# Side-chain replacements in a nanobody designed against FliS

The target was the flagellar secretion chaperone FliS from Halanaerobiales.

Target sequence: MRKKGAYQQYKDVQIKTANQGKLLLMLYQGCIKFLGLAIKCINDKDFEGANNYLQRARKVINELMSSLNMQQGGEIAENLAMLYEYMNHQLIQANIHKDTEKIKFVKKLLLQLLEAWQEIINGSNTEENIDTNLSINI

Starting nanobody, numbered sequentially along the chain: QVQLQESGGGLVQAGGSLRLSCAASGSVSSKAPWTWYRQAPGKQREWVATMFNERIIVYASSVEGRFTLSRDNAKNTVYLQMNSLKPEDTAVYYCNLDQRGREYWGQGTQVTVSS

Computed backbone of the complex, before any changes:
């Protein structure tokens, strides 16, 4: 019986088609942009703007979390769900306390995950069985 | 109820090492993230590292490659191994556990790195 490689396991979690992969990357990039704008708003003492951008970022995170394939994704889906849930919690607390360090933390997590997804999606054209341990040194 | 107790802080020269411990009393979920924060006098609290599980550990850029977070499930304890310490690492280090939507904090342990 042939084992799935790490590459296919990640695809089964959240991206089964090329259109889903493109959408996933766009959601990540948009969320990261909203978090950057929220940081700028807090630094400029525009707390209404910060609240707006943080709520938009959380909506994207919630969409990412709801799109996980928990039935086929196994431990990878569980780990991603845990990360998305923690990001959401961190952003709620960041908005309450205007804490840019929590926002920067979430932004770092999203950037590392984005890089991993880009490698997976870009690698869809290779014939190699790449056993990529997504050991996120996060 | 969960209570956290940090230990292992102290005075060390630059380039030296310390190992901080955070022991939890009470029931701790295996899925609850453990986080270390630090706070220098007059500065805001700074995130240092978070362990979600043994495969997913995230470090702040300022400590990456020098600090290692690990845990001993049998003792309900997490460790922060701090190597190549710099004076900029001087702070009170706090342990945090986020369980079922509630954060638990230790009282902190002082780390002082002299030049």
């Amino acid at each position: 019986m042939r084992k799935k490689g790490a590459y296919q396991q990640y695809k089964d979690v959240q991206i089964k088609t090329a259109n889903q992969g493109k959408l996933l990357l766009m959601l990540y990039q948009g969320c990261i942009k909203f978090l950057g704008l929220a940081i700028k708003c807090i630094n400029d003492k525009d707390f209404e703007g910060a609240n707006n951008y943080l709520q938009r970022a959380r909506k994207v995170i919630n969409e990412l979390m709801s799109s996980l394939n928990m039935q086929q994704g196994g431990e990878i889906a569980e780990n991603l769900a845990m990360l998305y849930e923690y990001m959401n919690h961190q952003l709620i607390q960041a908005n309450i306390h205007k804490d840019t360090e929590k926002i920067k933390f979430v932004k770092k997590l999203l950037l590392q995950l984005l890089e991993a997804w880009q490698e997976i999606i870009n690698g869809s054209n290779t014939e190699e069985n790449i056993d990529t341990n997504l050991s996120i040194n996060i | 109820q969960v209570q956290l107790q940090e230990s292992g802080g102290g005075l060390v020269q630059a380039g030296g090492s310390l190992r901080l411990s955070c022991a939890a009393s009470g029931s701790v979920s295996s899925k609850a993230p453990w986080t270390w924060y630090r706070q220098a006098p007059g500065k805001q609290r700074e995130w240092v590292a978070t362990m979600f599980n043994e495969r997913i550990i995230v470090y702040a850029s300022s400590v990456e490659g020098r600090f290692t977070l690990s845990r001993d499930n049998a003792k309900n304890t997490v460790y922060l191994q701090m190597n190549s310490l710099k004076p900029e690492d001087t702070a009170v280090y706090y342990c945090n556990l986020d369980q079922r939507g509630r954060e638990y904090w230790g009282q902190g342990t002082q780390v002082t790195v002299s030049s």

All structures and outcomes below were computed by structure prediction, and none was measured in an assay.

## 1. Mutant G101E

Replacing the nanobody's Gly101, in CDR3, with glutamate greatly improved predicted binding. The glycine had only grazed target His89, and the glutamate found no stable partner.

The gains lay elsewhere: framework Trp47 formed a backbone hydrogen bond to the target's own Glu101 and settled against target Lys104 and Lys108. Meanwhile, binder Asn53 and Ser61 lost hydrogen bonds to target Asn79 and Lys108, respectively, and binder Arg55 lost its salt bridge to target Glu75. Restricting a flexible glycine may have shifted the fit, but the contacts did not establish a cause. G101E became the incumbent, the design against which further mutants were compared.

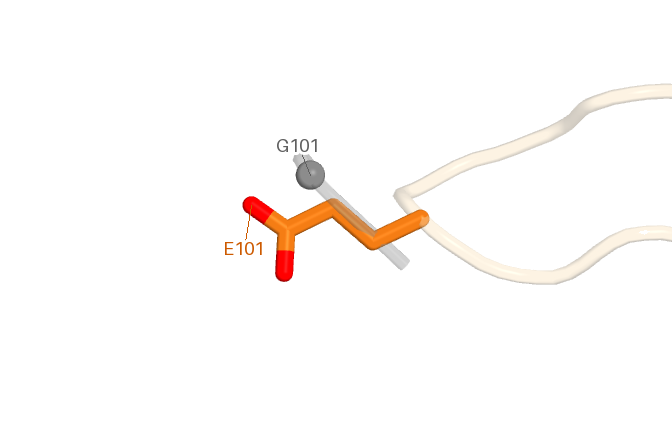
The G101E replacement, with the old side chain in gray and the new in orange; target residues, blue in these close-ups, lie too far away to appear here. Each close-up shows one of several predicted models, with close polar atoms joined by dashes; the text follows the consensus of the predictions, so the two can differ.

## 2. Mutant Y59F/E103T

Y59F in CDR2, combined with E103T in CDR3, was predicted to be very harmful. In the incumbent, Tyr59 made a backbone hydrogen bond to target Lys108, and Glu103 formed a salt bridge with target Lys102. The mutant lacked both the tyrosine hydroxyl and the negative charge, and could not be placed reliably on FliS. Either loss could have been responsible.

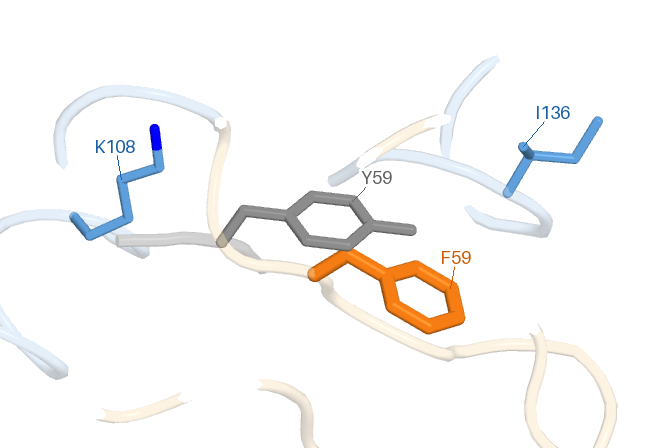
Y59F beside target Lys108 and Ile136.

## 3. Mutant V58T

Predicted binding fell sharply with V58T in CDR2. Val58 had rested against target Phe105, Lys108 and Leu109, whereas the mutant had no dependable binding mode. Threonine resembles valine in shape but exchanges a methyl for a hydroxyl, which is costly to bury without a hydrogen-bond partner. With the rest of the incumbent unchanged, that cost may have gone unrepaid.

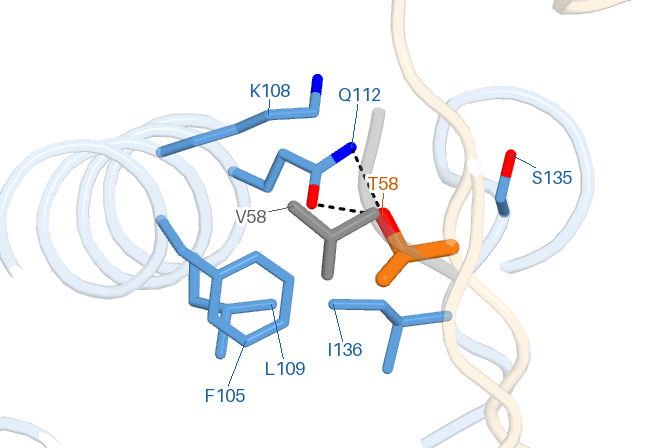
V58T among target Phe105, Lys108, Leu109, Gln112, Ser135 and Ile136.

## 4. Mutant P33Y/D98S

Together, P33Y in CDR1 and D98S in CDR3 greatly reduced predicted binding. Both original residues had engaged target Tyr86, the proline through packing and the aspartate through a hydrogen bond. Adding a large ring while shortening and neutralizing the acceptor may have disturbed this arrangement. The modelled complex was too uncertain to distinguish the two effects.

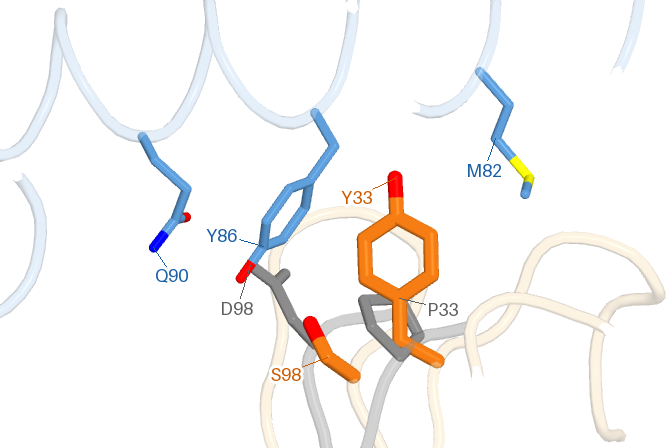
P33Y and D98S with target Met82, Tyr86 and Gln90.

## 5. Mutant P33F

The single CDR1 replacement P33F was predicted to be strongly harmful. It exchanged the compact proline lying against target Tyr86 for a bulky aromatic group and removed a constraint on the backbone. No trustworthy orientation emerged, so new contacts could not be assigned. The ring may have been difficult to accommodate in the incumbent's particular arrangement.

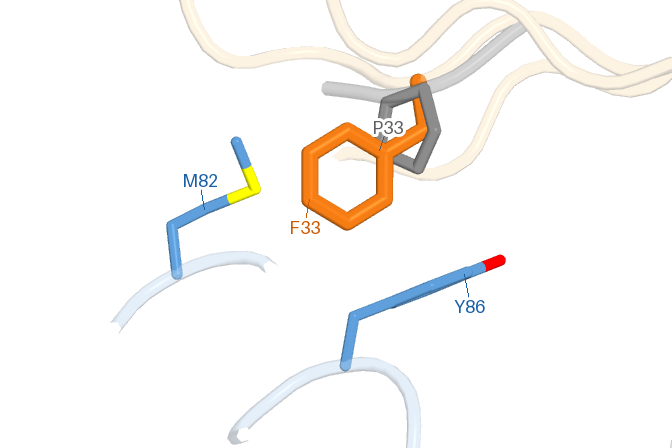
P33F laid onto the earlier design's pose, near target Met82 and Tyr86.

## 6. Mutant Y59D/E103Y

Predicted binding was much reduced when Y59D in CDR2 accompanied E103Y in CDR3. Aspartate might have seemed suitable near target Lys108, but Tyr59's bond to that residue involved backbone, and an added acid was not assured of a useful partner. Tyrosine at 103 also removed the charge that had paired with target Lys102. The mutant's placement was unresolved, and neither replacement could be singled out.

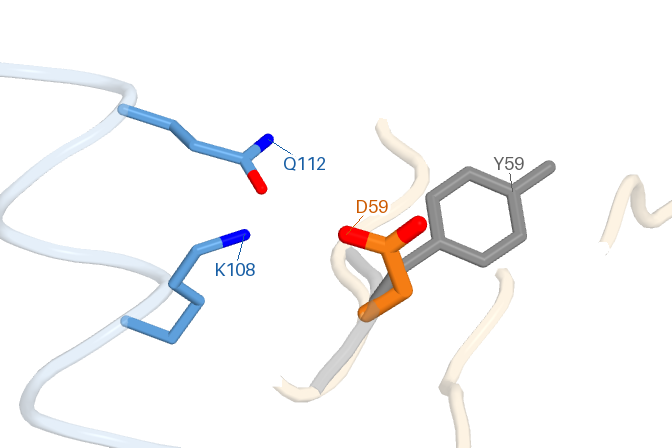
Y59D laid onto the earlier design's pose, with target Lys108 and Gln112.

## 7. Mutant T50P/E103R

The pairing of T50P in CDR2 with E103R in CDR3 proved very harmful to predicted binding. Thr50 had contacted target Phe105, and proline, which lacks a backbone NH, could have distorted the strand supporting it. Arginine reversed the charge facing target Lys102, potentially turning attraction into repulsion. Both explanations remained tentative without a reliable model of the complex.

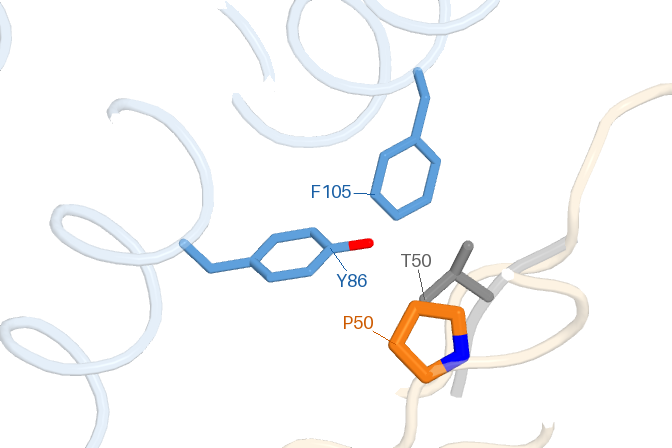
T50P next to target Tyr86 and Phe105.

## 8. Mutant Y59G

Removing the CDR2 side chain through Y59G greatly reduced predicted binding and left the docking uncertain. Glycine could in principle have kept the backbone hydrogen bond to target Lys108, so that contact alone did not explain the result. The tyrosine may have helped hold this stretch of the nanobody in shape.

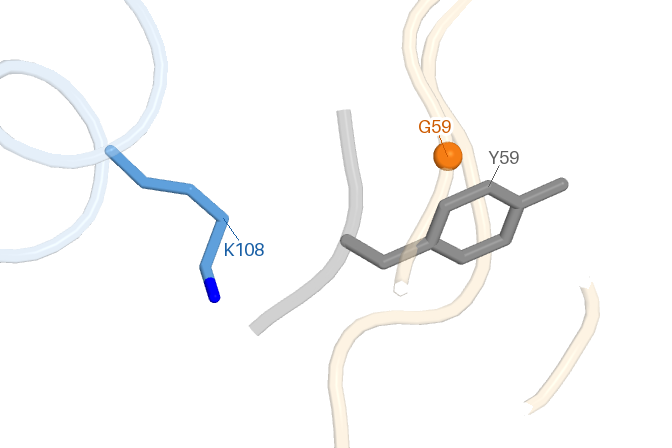
Y59G alongside target Lys108.

## 9. Mutant R55V

R55V, also in CDR2, caused a large reduction in predicted binding. Arg55 had only brushed target Glu75, Ile136, Asn137 and Ile138, yet the valine mutant could not be positioned convincingly. Such marginal contacts offered little explanation. Longer-range attraction to Glu75, or an influence on the loop's shape, may have mattered.

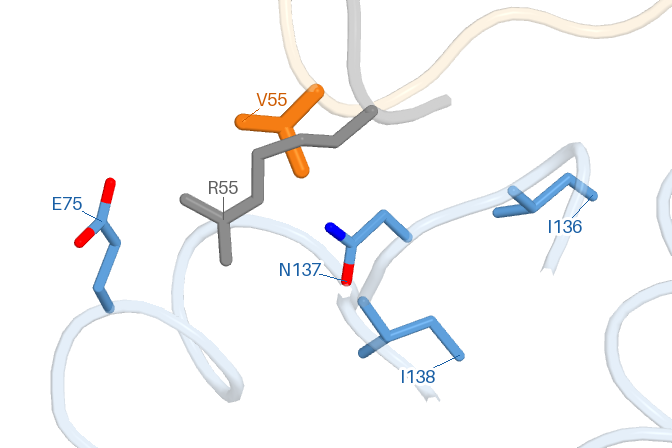
R55V near target Glu75, Ile136, Asn137 and Ile138.

## 10. Mutant R55Q/V58S

Two CDR2 replacements, R55Q and V58S, were jointly predicted to be highly harmful. Glutamine retained a long polar side chain at the edge of the interface but lacked arginine's charge. Serine offered less nonpolar surface than valine to target Phe105, Lys108 and Leu109. Either change could have contributed to the absence of a well-defined complex.

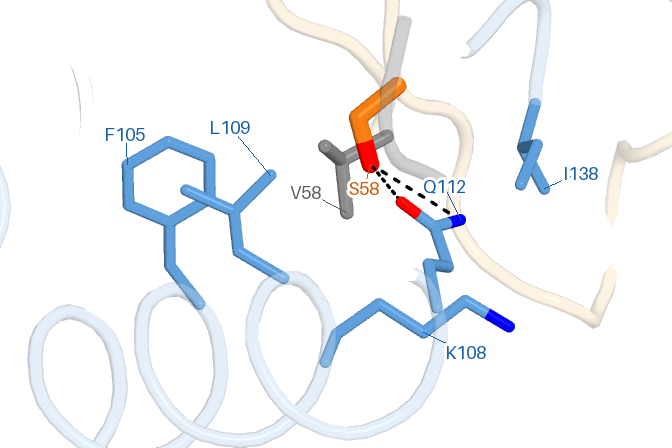
V58S with target Phe105, Lys108, Leu109, Gln112 and Ile138.

## 11. Mutant F52W/I56V

With F52W and I56V in CDR2, predicted binding was severely reduced. Phe52 had nestled among target Met82, Leu83, Tyr86, Phe105 and Leu109, while Ile56 lay against target Asn79, Leu83 and Ile136. Tryptophan may have crowded the first site, and the shorter valine may have underfilled the second. The prediction was too uncertain to show either directly.

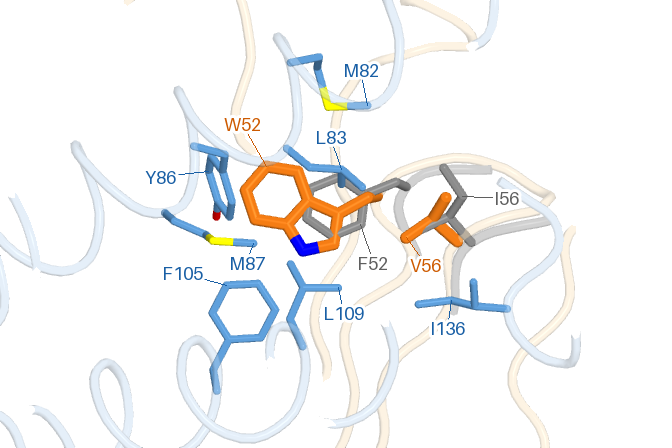
F52W and I56V laid onto the earlier design's pose, with target Met82, Leu83, Tyr86, Met87, Phe105, Leu109 and Ile136.

## 12. Mutant E103Y

On its own, the CDR3 replacement E103Y was predicted to be very harmful. A neutral tyrosine could not reproduce the salt bridge to target Lys102, and no credible binding mode remained. This suggested that the acid mattered in the incumbent, consistent with all three double mutants that had removed it. It also meant that the earlier loss with Y59D/E103Y could not be taken as evidence against Y59D itself.

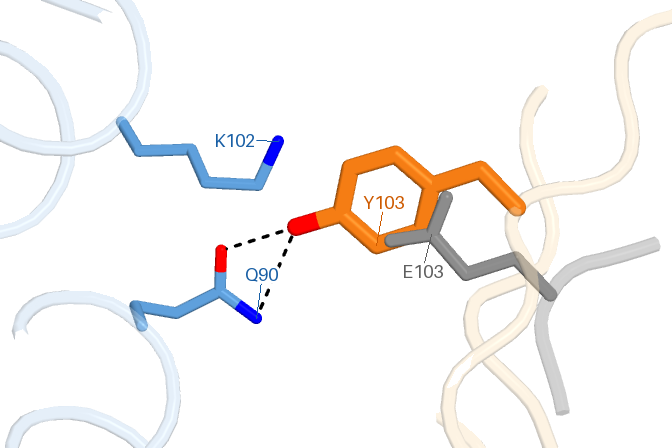
E103Y with target Gln90 and Lys102.

## 13. Mutant T50Y

Predicted binding dropped steeply after T50Y in CDR2. The small threonine had fitted against target Phe105, and although tyrosine can stack with another aromatic ring, this mutant had no reliable placement. Taken with the proline mutant, the result suggested that the position needed a compact residue compatible with a regular strand.

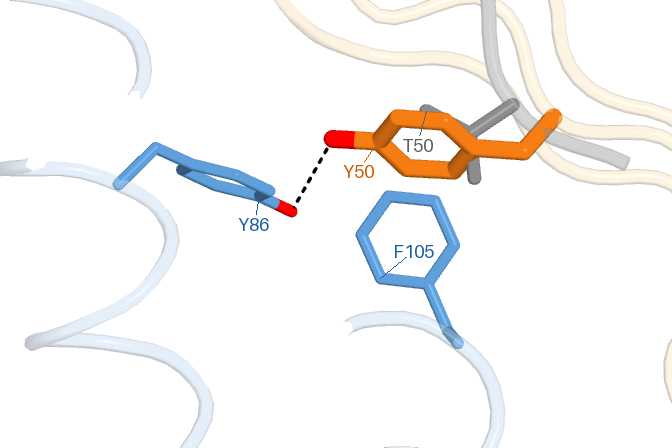
T50Y beside target Tyr86 and Phe105.

## 14. Mutant F52W/I56S

Combining F52W with I56S in CDR2 also greatly reduced predicted binding, leaving the nanobody's orientation undetermined. Serine removed most of the hydrocarbon that Ile56 had presented to target Asn79, Leu83 and Ile136, while tryptophan again enlarged the ring facing the nonpolar patch around target Leu83. Both mutants with F52W had fared poorly, but neither isolated it from a smaller residue at 56.

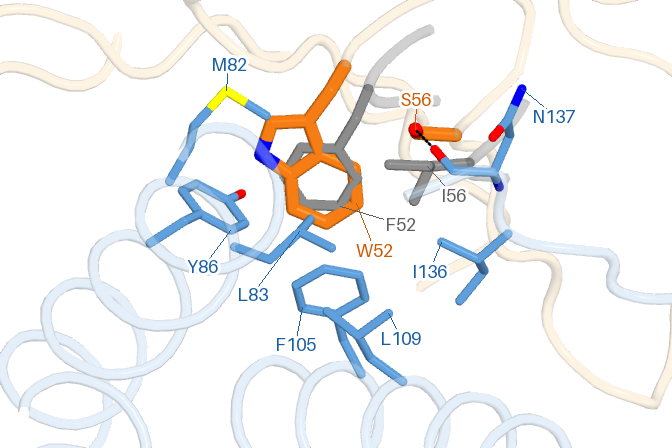
F52W and I56S among target Met82, Leu83, Tyr86, Phe105, Leu109, Ile136 and Asn137.

## 15. Mutant P33F/V58T

P33F in CDR1 and V58T in CDR2 together greatly improved predicted binding, although each had been predicted to be very harmful alone. Phe33 kept the contact with target Tyr86 and also reached target Leu83. Thr58 stayed against target Lys108 and Leu109, left Phe105, and hydrogen-bonded to target Gln112.

Neighboring contacts changed as well. Binder Phe52 withdrew from target Tyr86, Phe105 and Leu109. Binder Lys31 gained a salt bridge to target Glu78, a hydrogen bond to Asn79 and contact with Met82. The pair probably supported a shifted fit that both accommodated the new ring and satisfied the threonine's polar group. This mutant became the incumbent.

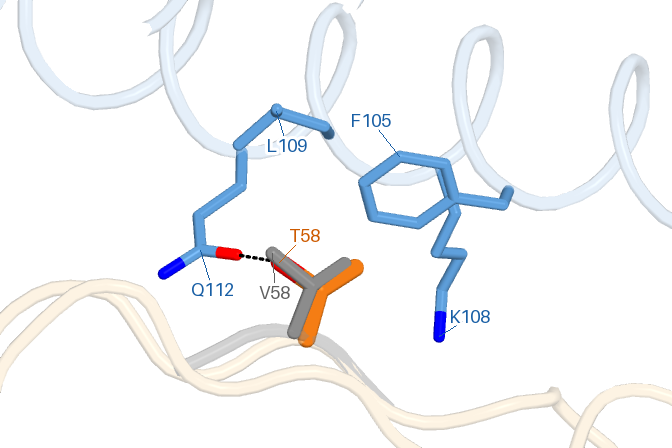
V58T with target Phe105, Lys108, Leu109 and Gln112.

## The final design and the preferences of FliS

The best design carried P33F, V58T and G101E. Its interface was modelled with confidence, and its predicted binding was greatly improved over the start.

Final sequence: QVQLQESGGGLVQAGGSLRLSCAASGSVSSKAFWTWYRQAPGKQREWVATMFNERIITYASSVEGRFTLSRDNAKNTVYLQMNSLKPEDTAVYYCNLDQREREYWGQGTQVTVSS

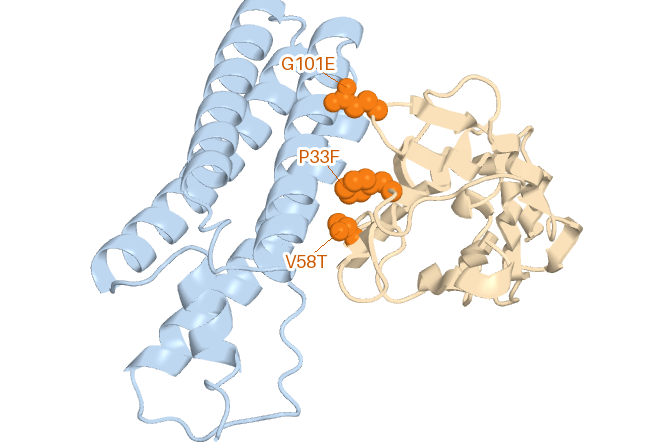
The final complex, with the target in pale blue, the binder in pale orange and side chains differing from the start as orange spheres.

The predictions favored nonpolar coverage of a mainly helical face of FliS. Binder Phe33, Phe52 and Ile56 converged on target Leu83, with Phe33 and Asp98 against target Tyr86. Framework Trp47 and the compact Thr50 covered target Phe105, and Thr58 met target Leu109.

Around this core, the favored side chains were charged or polar: binder Lys31 for target Glu78 and Asn79, Glu64 for target Lys108, and Thr58 for target Gln112. Backbone hydrogen bonds linked binder Trp47, Ile57 and Tyr59 to target Glu101, Gln112 and Lys108, respectively. Glutamate was preferred to glycine at binder position 101, apparently for indirect reasons.

The predictions argued against a bulky residue at binder position 50, tryptophan at 52 combined with a smaller residue at 56, and removal of Arg55, Tyr59 or Glu103. Those replacements were tried only before the last rearrangement, and neither Arg55 nor Glu103 was among the final contacts. Phenylalanine at 33 and threonine at 58 were favored only as a pair, so judging them separately would have missed the best design.